# Reading a nanobody interface, one design at a time

The surface this nanobody covers is mostly a stretch of loop, mixing charged, polar and greasy side chains, with short pieces of strand alongside. It belongs to a CDGSH iron-sulfur domain-containing protein from Sphingobacteriaceae.

Target: MTKTKLTINENGSLRVEGEFEIVDKNGTPYGLDGRTVVSICRCGLSSKKPFCDGSHKGHFEHEAIAFDLPPKK

Starting nanobody: QVQLVESGGGLVQPGGSLRLSCAASGFILNISVMAWFRQAPGKEREGVSWLNVDGGRTTYVDSVKDRFTISRHNANNTVYLQMNMLKPEDTAIYYCAAVDVLKVLDGNDEYSYWGQGTQVTVSS

All structures and binding effects here come from computation, with nothing measured. Numbering runs sequentially along each chain, without an antibody scheme. Substitutions are always in the binder, and each design is compared with the best so far, the working design.

## 1. T59Y

Is T59Y bad news for binding? No, predicted binding rises. In CDR2, threonine rests against the target's G58 and H59, while tyrosine touches just H59, which the binder's R57 lets go. An aromatic ring may be the better partner for histidine. T59Y enters the working design.

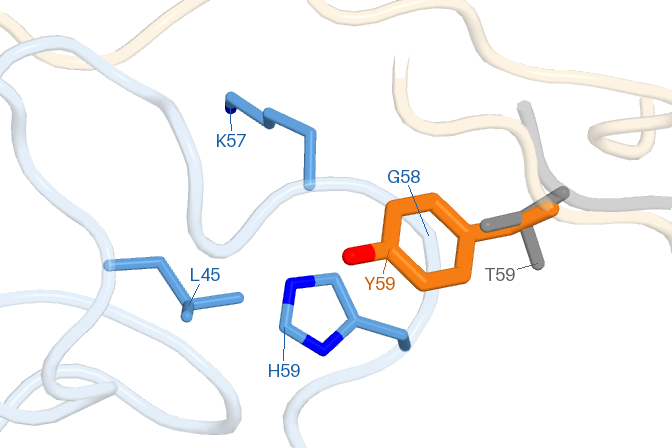
T59Y beside the target's L45, G58 and H59, with the old side chain gray, the new one orange and target residues blue. Dashes in these pictures mark polar contacts in a single prediction; the text follows the consensus of the predictions, so the two can differ.

## 2. L105R

Is it true that L105R binds more poorly? Yes, according to the prediction. This CDR3 leucine lies against the target's K48 and F51. Arginine keeps F51 and makes a backbone hydrogen bond with the target's S39, but both it and the binder's V101 lose K48. Positive charge near that lysine may be the cost, and leucine stays.

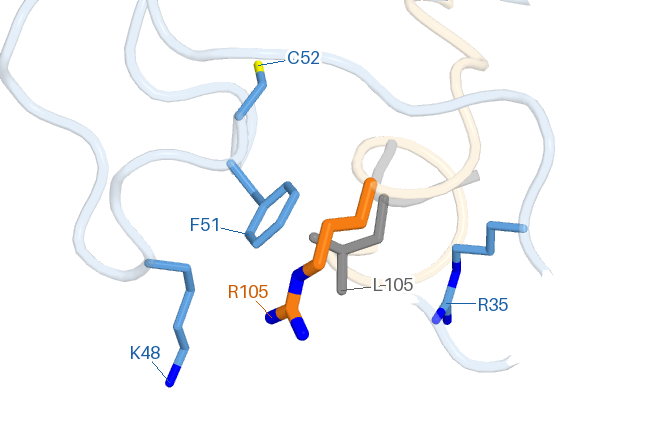
L105R with the target's R35, K48 and F51.

## 3. V101A and K103R

What should we expect from V101A with K103R? Likely a large improvement in binding. In CDR3, alanine keeps valine's contact with the target's D53 but gives up K48, and neither residue at 103 holds a steady contact. The binder's S32 and V104 gain contacts with the target's D53 and G54, respectively, so the loop may be settling more closely. Both substitutions carry forward and share the credit.

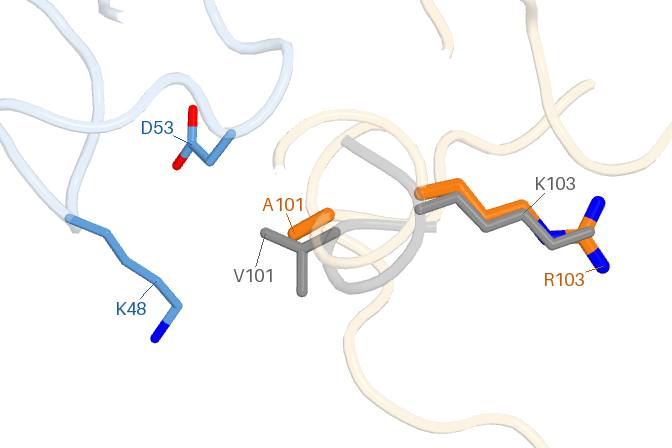
V101A and K103R with the target's K48 and D53.

## 4. G55L

Is G55L predicted to be an improvement? No, it is roughly equal. Leucine reaches from CDR2 to the target's L45, where glycine had no steady contact. The binder's D54 also ends up near the target's D53, and repulsion may offset the hydrophobic gain. The working design is unchanged.

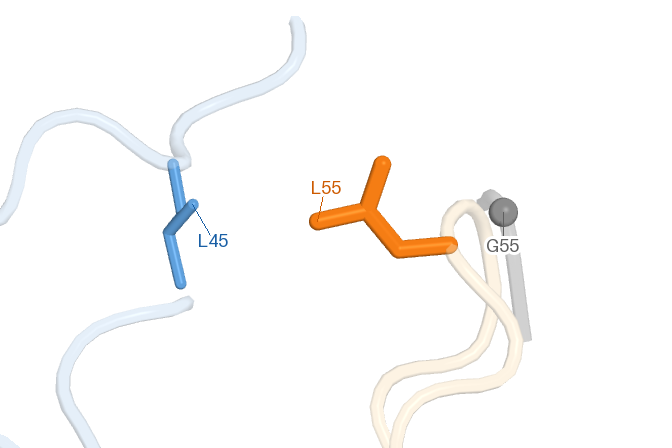
G55L with the target's L45.

## 5. V33N, Y59T and L105S

Do V33N, Y59T and L105S make a gain or a loss? A large predicted loss. In CDR1, asparagine replaces a grazing valine and hydrogen-bonds to the backbone of the target's K57. Threonine and serine bond to the target's backbone at G58 and C52. These polar links apparently cannot make up for losing the ring at 59 and leucine's contact with the target's F51.

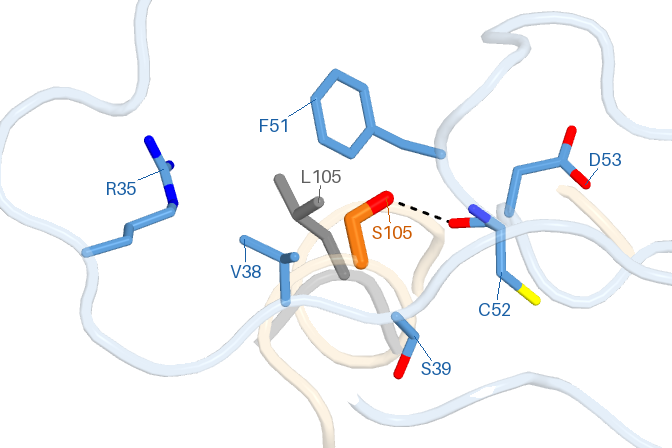
L105S with the target's S39, F51 and C52.

## 6. D106P and D109G

Are D106P and D109G bad news? Yes, predicted binding suffers badly. Proline gives up a salt bridge to the target's R35. Glycine keeps a backbone bond to the target's K57 but loses the salt bridge there and a hydrogen bond to H56. CDR3 probably needs at least one of these acids to answer the target's positive charges.

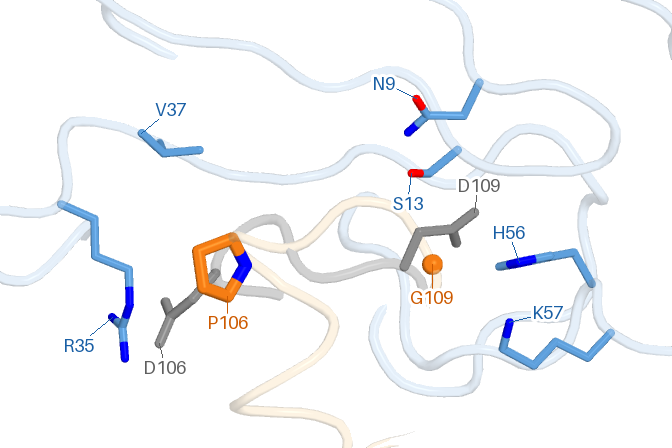
D106P and D109G with the target's R35, H56 and K57.

## 7. V99F and A101D

Does V99F with A101D bind more poorly? Yes, much more poorly in the model. Phenylalanine extends valine's contact with the target's K57 to D53 and G54, and aspartate forms a salt bridge with K48. The extra contacts don't explain the drop, though crowding, or placing an acid against the target's D53, might.

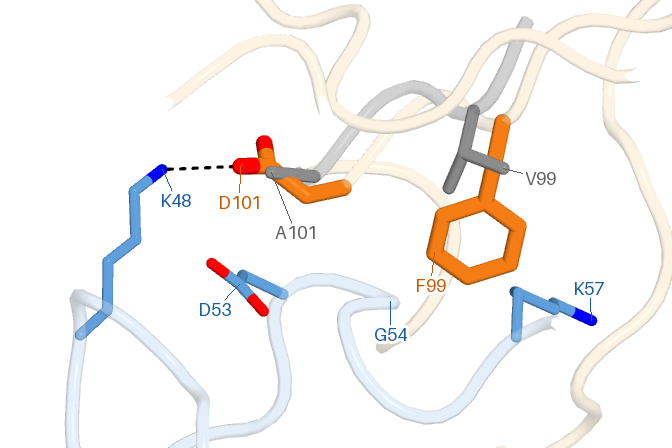
V99F and A101D with the target's K48, D53, G54 and K57.

## 8. R57I, V104L and G107Q

What is the expected outcome of R57I, V104L and G107Q? Binding is likely much impaired, and the nanobody sits differently. Valine at 104 had a backbone bond to the target's S39 and lay across C52, D53 and G54, whereas leucine only brushes the surface. Glutamine meets the target's E10, and isoleucine spreads from L45 to S55 and H59. With the whole pose shifted, no single substitution can be blamed.

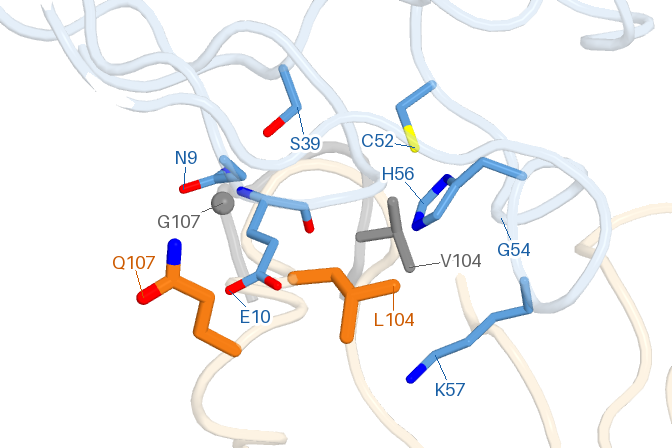
V104L and G107Q with the target's E10, S39, C52 and G54.

## 9. V99K

Is V99K predicted to improve on the working design? No, it is a big step backward, and no reliable pose emerges. Valine rests against the target's K57, so a lysine here plausibly brings both repulsion and too much length. The new contacts cannot be read.

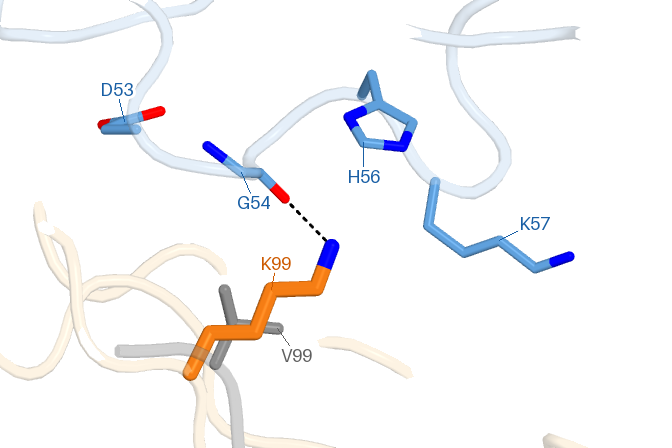
V99K with the target's D53, G54, H56 and K57.

## 10. N52R, R57F and Y59L

Are N52R, R57F and Y59L a gain or a loss? Seemingly a loss in predicted binding. Arginine at 52 turns a simple contact with the target's S55 into hydrogen bonds with S55 and the L45 backbone. Phenylalanine leaves L45 for S55, and leucine covers the target's G58 and H59. Losing the tyrosine may outweigh these gains, as may losing the binder's D54 bond to the target's S47.

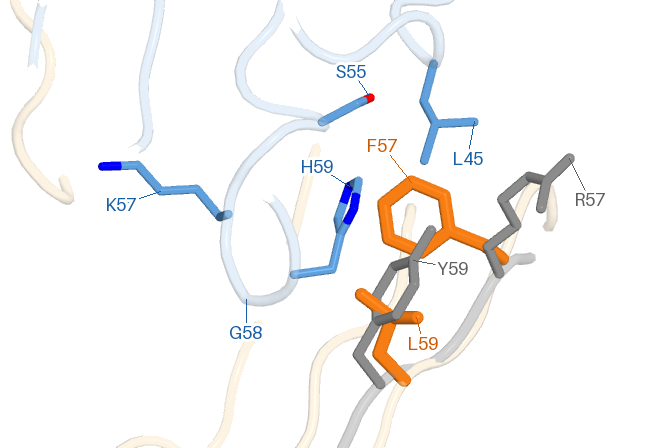
R57F and Y59L with the target's L45, S55, G58 and H59.

## 11. Y59T

Is Y59T alone bad news? Yes, predicted binding suffers. Threonine touches the target's G58 as well as H59, yet does worse than tyrosine on H59 alone. This mirrors design 1 and suggests that the kind of contact matters more than the number.

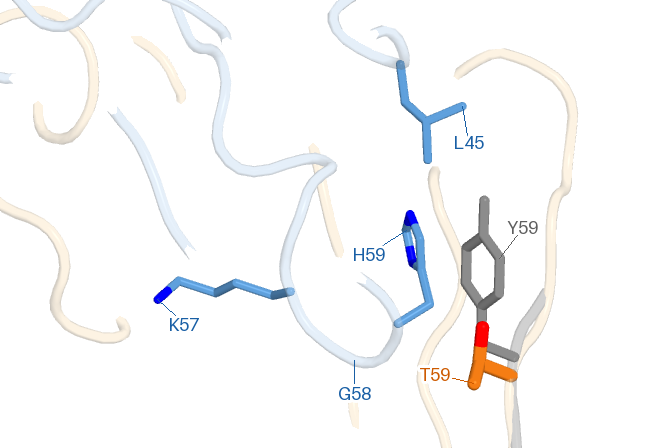
Y59T with the target's G58 and H59.

## 12. D54R, G55L and D109E

Does combining D54R, G55L and D109E weaken binding? No, it is predicted to bind more strongly. Arginine trades a hydrogen bond with the target's S47 for one with the L45 backbone, while leucine covers L45's side chain. Glutamate keeps aspartate's links to the target's H56 and K57 and, being longer, also reaches N9 and S13.

G55L alone changed little, so the other substitutions probably contribute, perhaps partly by removing an acid near the target's D53. All three join the working design.

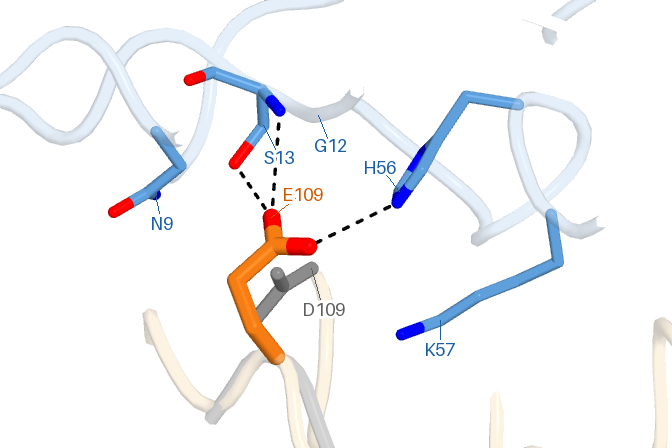
D109E with the target's N9, S13, H56 and K57.

## 13. M34V, R57M and V104M

What should we expect from M34V, R57M and V104M? Likely comparable binding. Position 34 in CDR1 has no steady contact either way, and methionine at 57 only skims the target's L45, which arginine lay against. Methionine at 104 keeps valine's contacts and adds the target's H56, but the binder's E109 loses its salt bridge. None is kept.

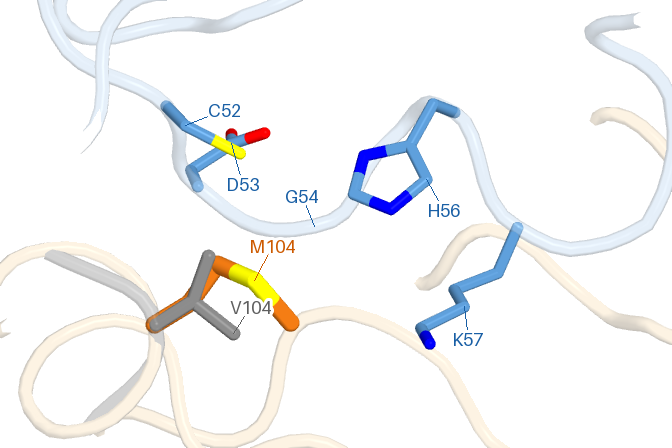
V104M with the target's C52, D53, G54 and H56.

## 14. R54D, Y59T and A101L

Are R54D, Y59T and A101L predicted to be an improvement? No, they are a long step backward. Aspartate leaves the target's L45 and S47 for a salt bridge with K48, leucine adds a contact with K48, and threonine loses steady contact altogether. The binder's V104 also slips off the target's G54. As in design 7, a bulkier residue at 101 may be pushing CDR3 out of place.

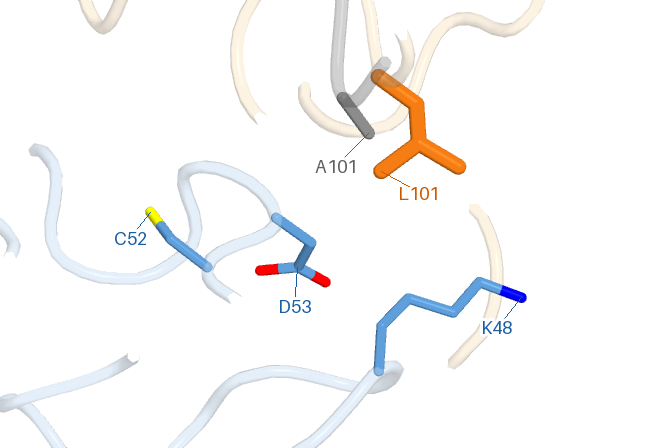
A101L with the target's K48, C52 and D53.

## 15. L55F and Y59K

Is L55F with Y59K a gain or a loss? A heavy loss, as modelled. Phenylalanine hardly reaches the target's L45, where leucine sat snugly. Lysine keeps the target's G58 but abandons H59 for a salt bridge with E61, while the binder's E109 loses its own bridge. The new charge pair seems a poor trade for the packing.

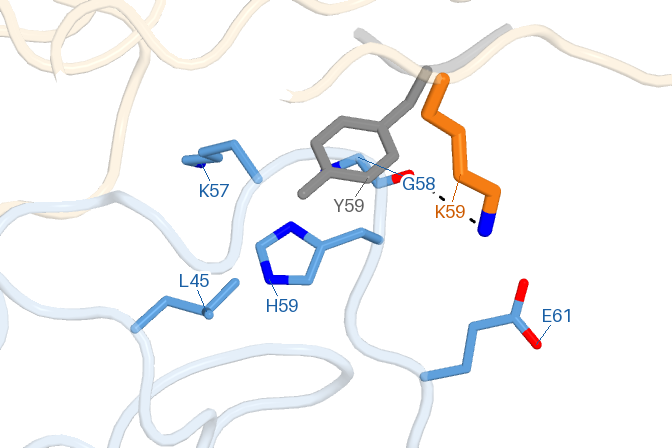
Y59K with the target's G58, H59 and E61.

## 16. V104M

Is V104M alone bad news? No, the predicted news is neutral. Methionine again covers the target's C52, D53 and G54 and extends to H56. The binder's E109 gains a hydrogen bond to the target's N9 but loses the salt bridge to K57, and the changes may cancel. Valine stays.

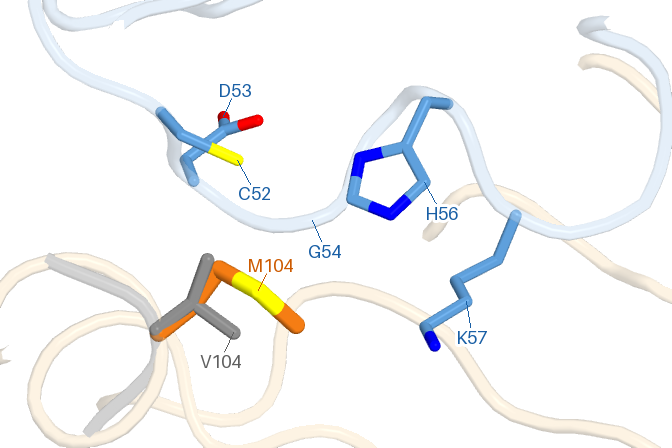
V104M with the target's C52, D53, G54 and H56.

## 17. L55Y, Y59T and E109D

Is it true that L55Y, Y59T and E109D weaken binding? Yes, the predicted drop is large. Tyrosine at 55 merely grazes the target's L45, and aspartate holds H56 and K57 but falls short of N9 and S13. Threonine bonds to the target's G58 backbone, but this substitution was already costly on its own, so the blame cannot be divided.

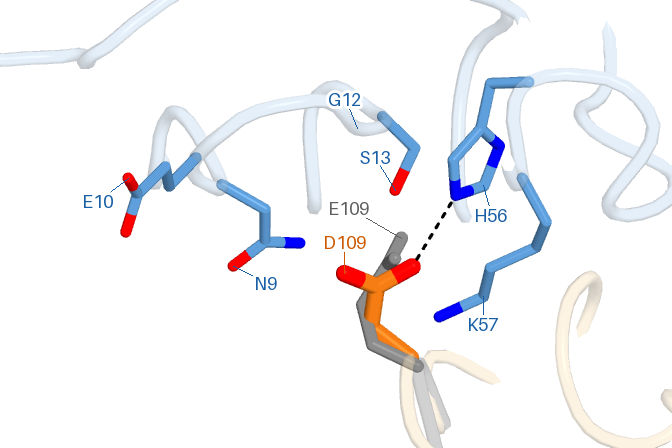
E109D with the target's N9, S13, H56 and K57.

## 18. S32A, Y59T and E109D

What is the expected outcome of S32A, Y59T and E109D? Likely a severe impairment. Positions 59 and 109 behave as in design 17, while alanine in CDR1 removes the hydroxyl that bonded to the backbone of the target's D53. That bond may matter, though this combination cannot show how much.

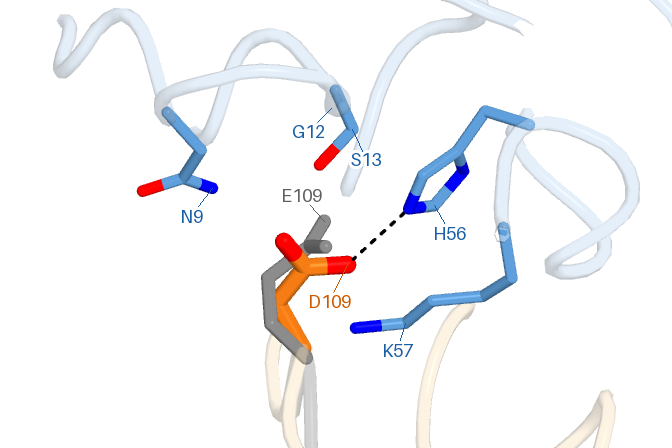
E109D with the target's N9, S13, H56 and K57.

## 19. V104M and L105R

Is V104M with L105R predicted to be an improvement? No, the pair is roughly equal to the working design. Methionine behaves as before. Arginine keeps the target's F51 and S39 and adds a backbone bond with C52, though it sits near the like-charged R35. It may cost less than in design 2 because leucine no longer has a K48 contact to lose. Neither substitution is kept.

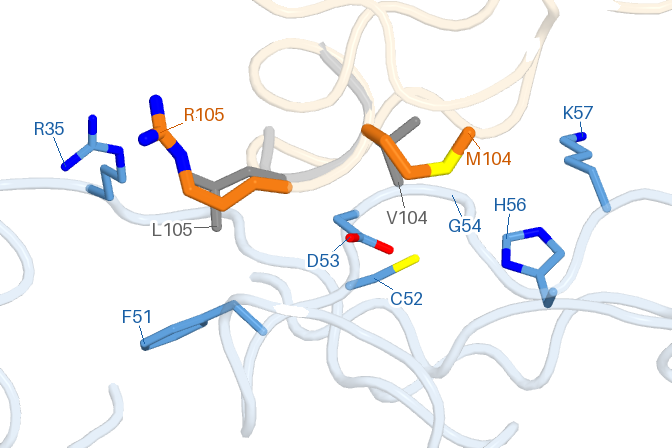
V104M and L105R with the target's R35, F51, C52 and H56.

## What this target wants

The best overall is design 12, carrying D54R, G55L, T59Y, V101A, K103R and D109E. It is predicted to bind far better than the start, with a confidently modelled interface.

Final nanobody: QVQLVESGGGLVQPGGSLRLSCAASGFILNISVMAWFRQAPGKEREGVSWLNVRLGRTYYVDSVKDRFTISRHNANNTVYLQMNMLKPEDTAIYYCAAVDALRVLDGNEEYSYWGQGTQVTVSS

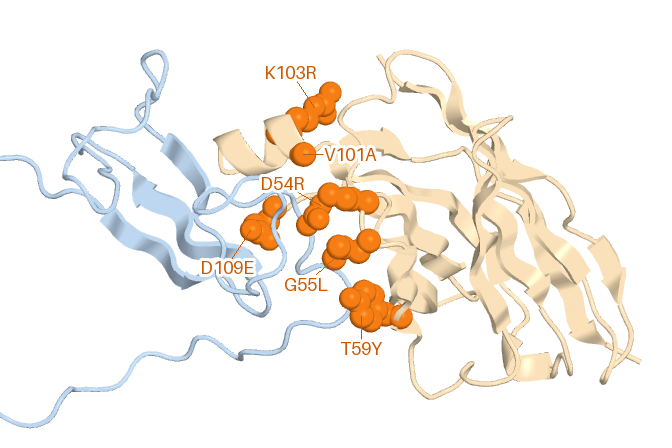
The final complex, with the target pale blue, the binder pale orange and side chains that differ from the start as orange spheres.

In CDR2, the predictions favor tyrosine at 59 against the target's H59, the best-isolated preference here. They also favor arginine at 54 together with leucine at 55, around the target's L45. The binder's S32 bond to the target's D53 backbone and its W50 contact with K57 and G58 persist from start to finish.

In CDR3, they favor compact, uncharged residues at 99 and 101, valine or methionine at 104, and a side chain at 105 long enough to cover the target's F51. Acids at 106 and 109 face the target's R35 and K57, with glutamate at 109 also reaching N9 and S13. Much of this evidence comes from combined substitutions.

The predictions argue against lysine at 99 and threonine at 59 and, less directly, against bulk at 101, aromatics at 55 and stripping CDR3 of its acids. New hydrogen bonds and salt bridges repeatedly appear in designs that fare worse, so the predictions favor adding them only where the existing fit survives.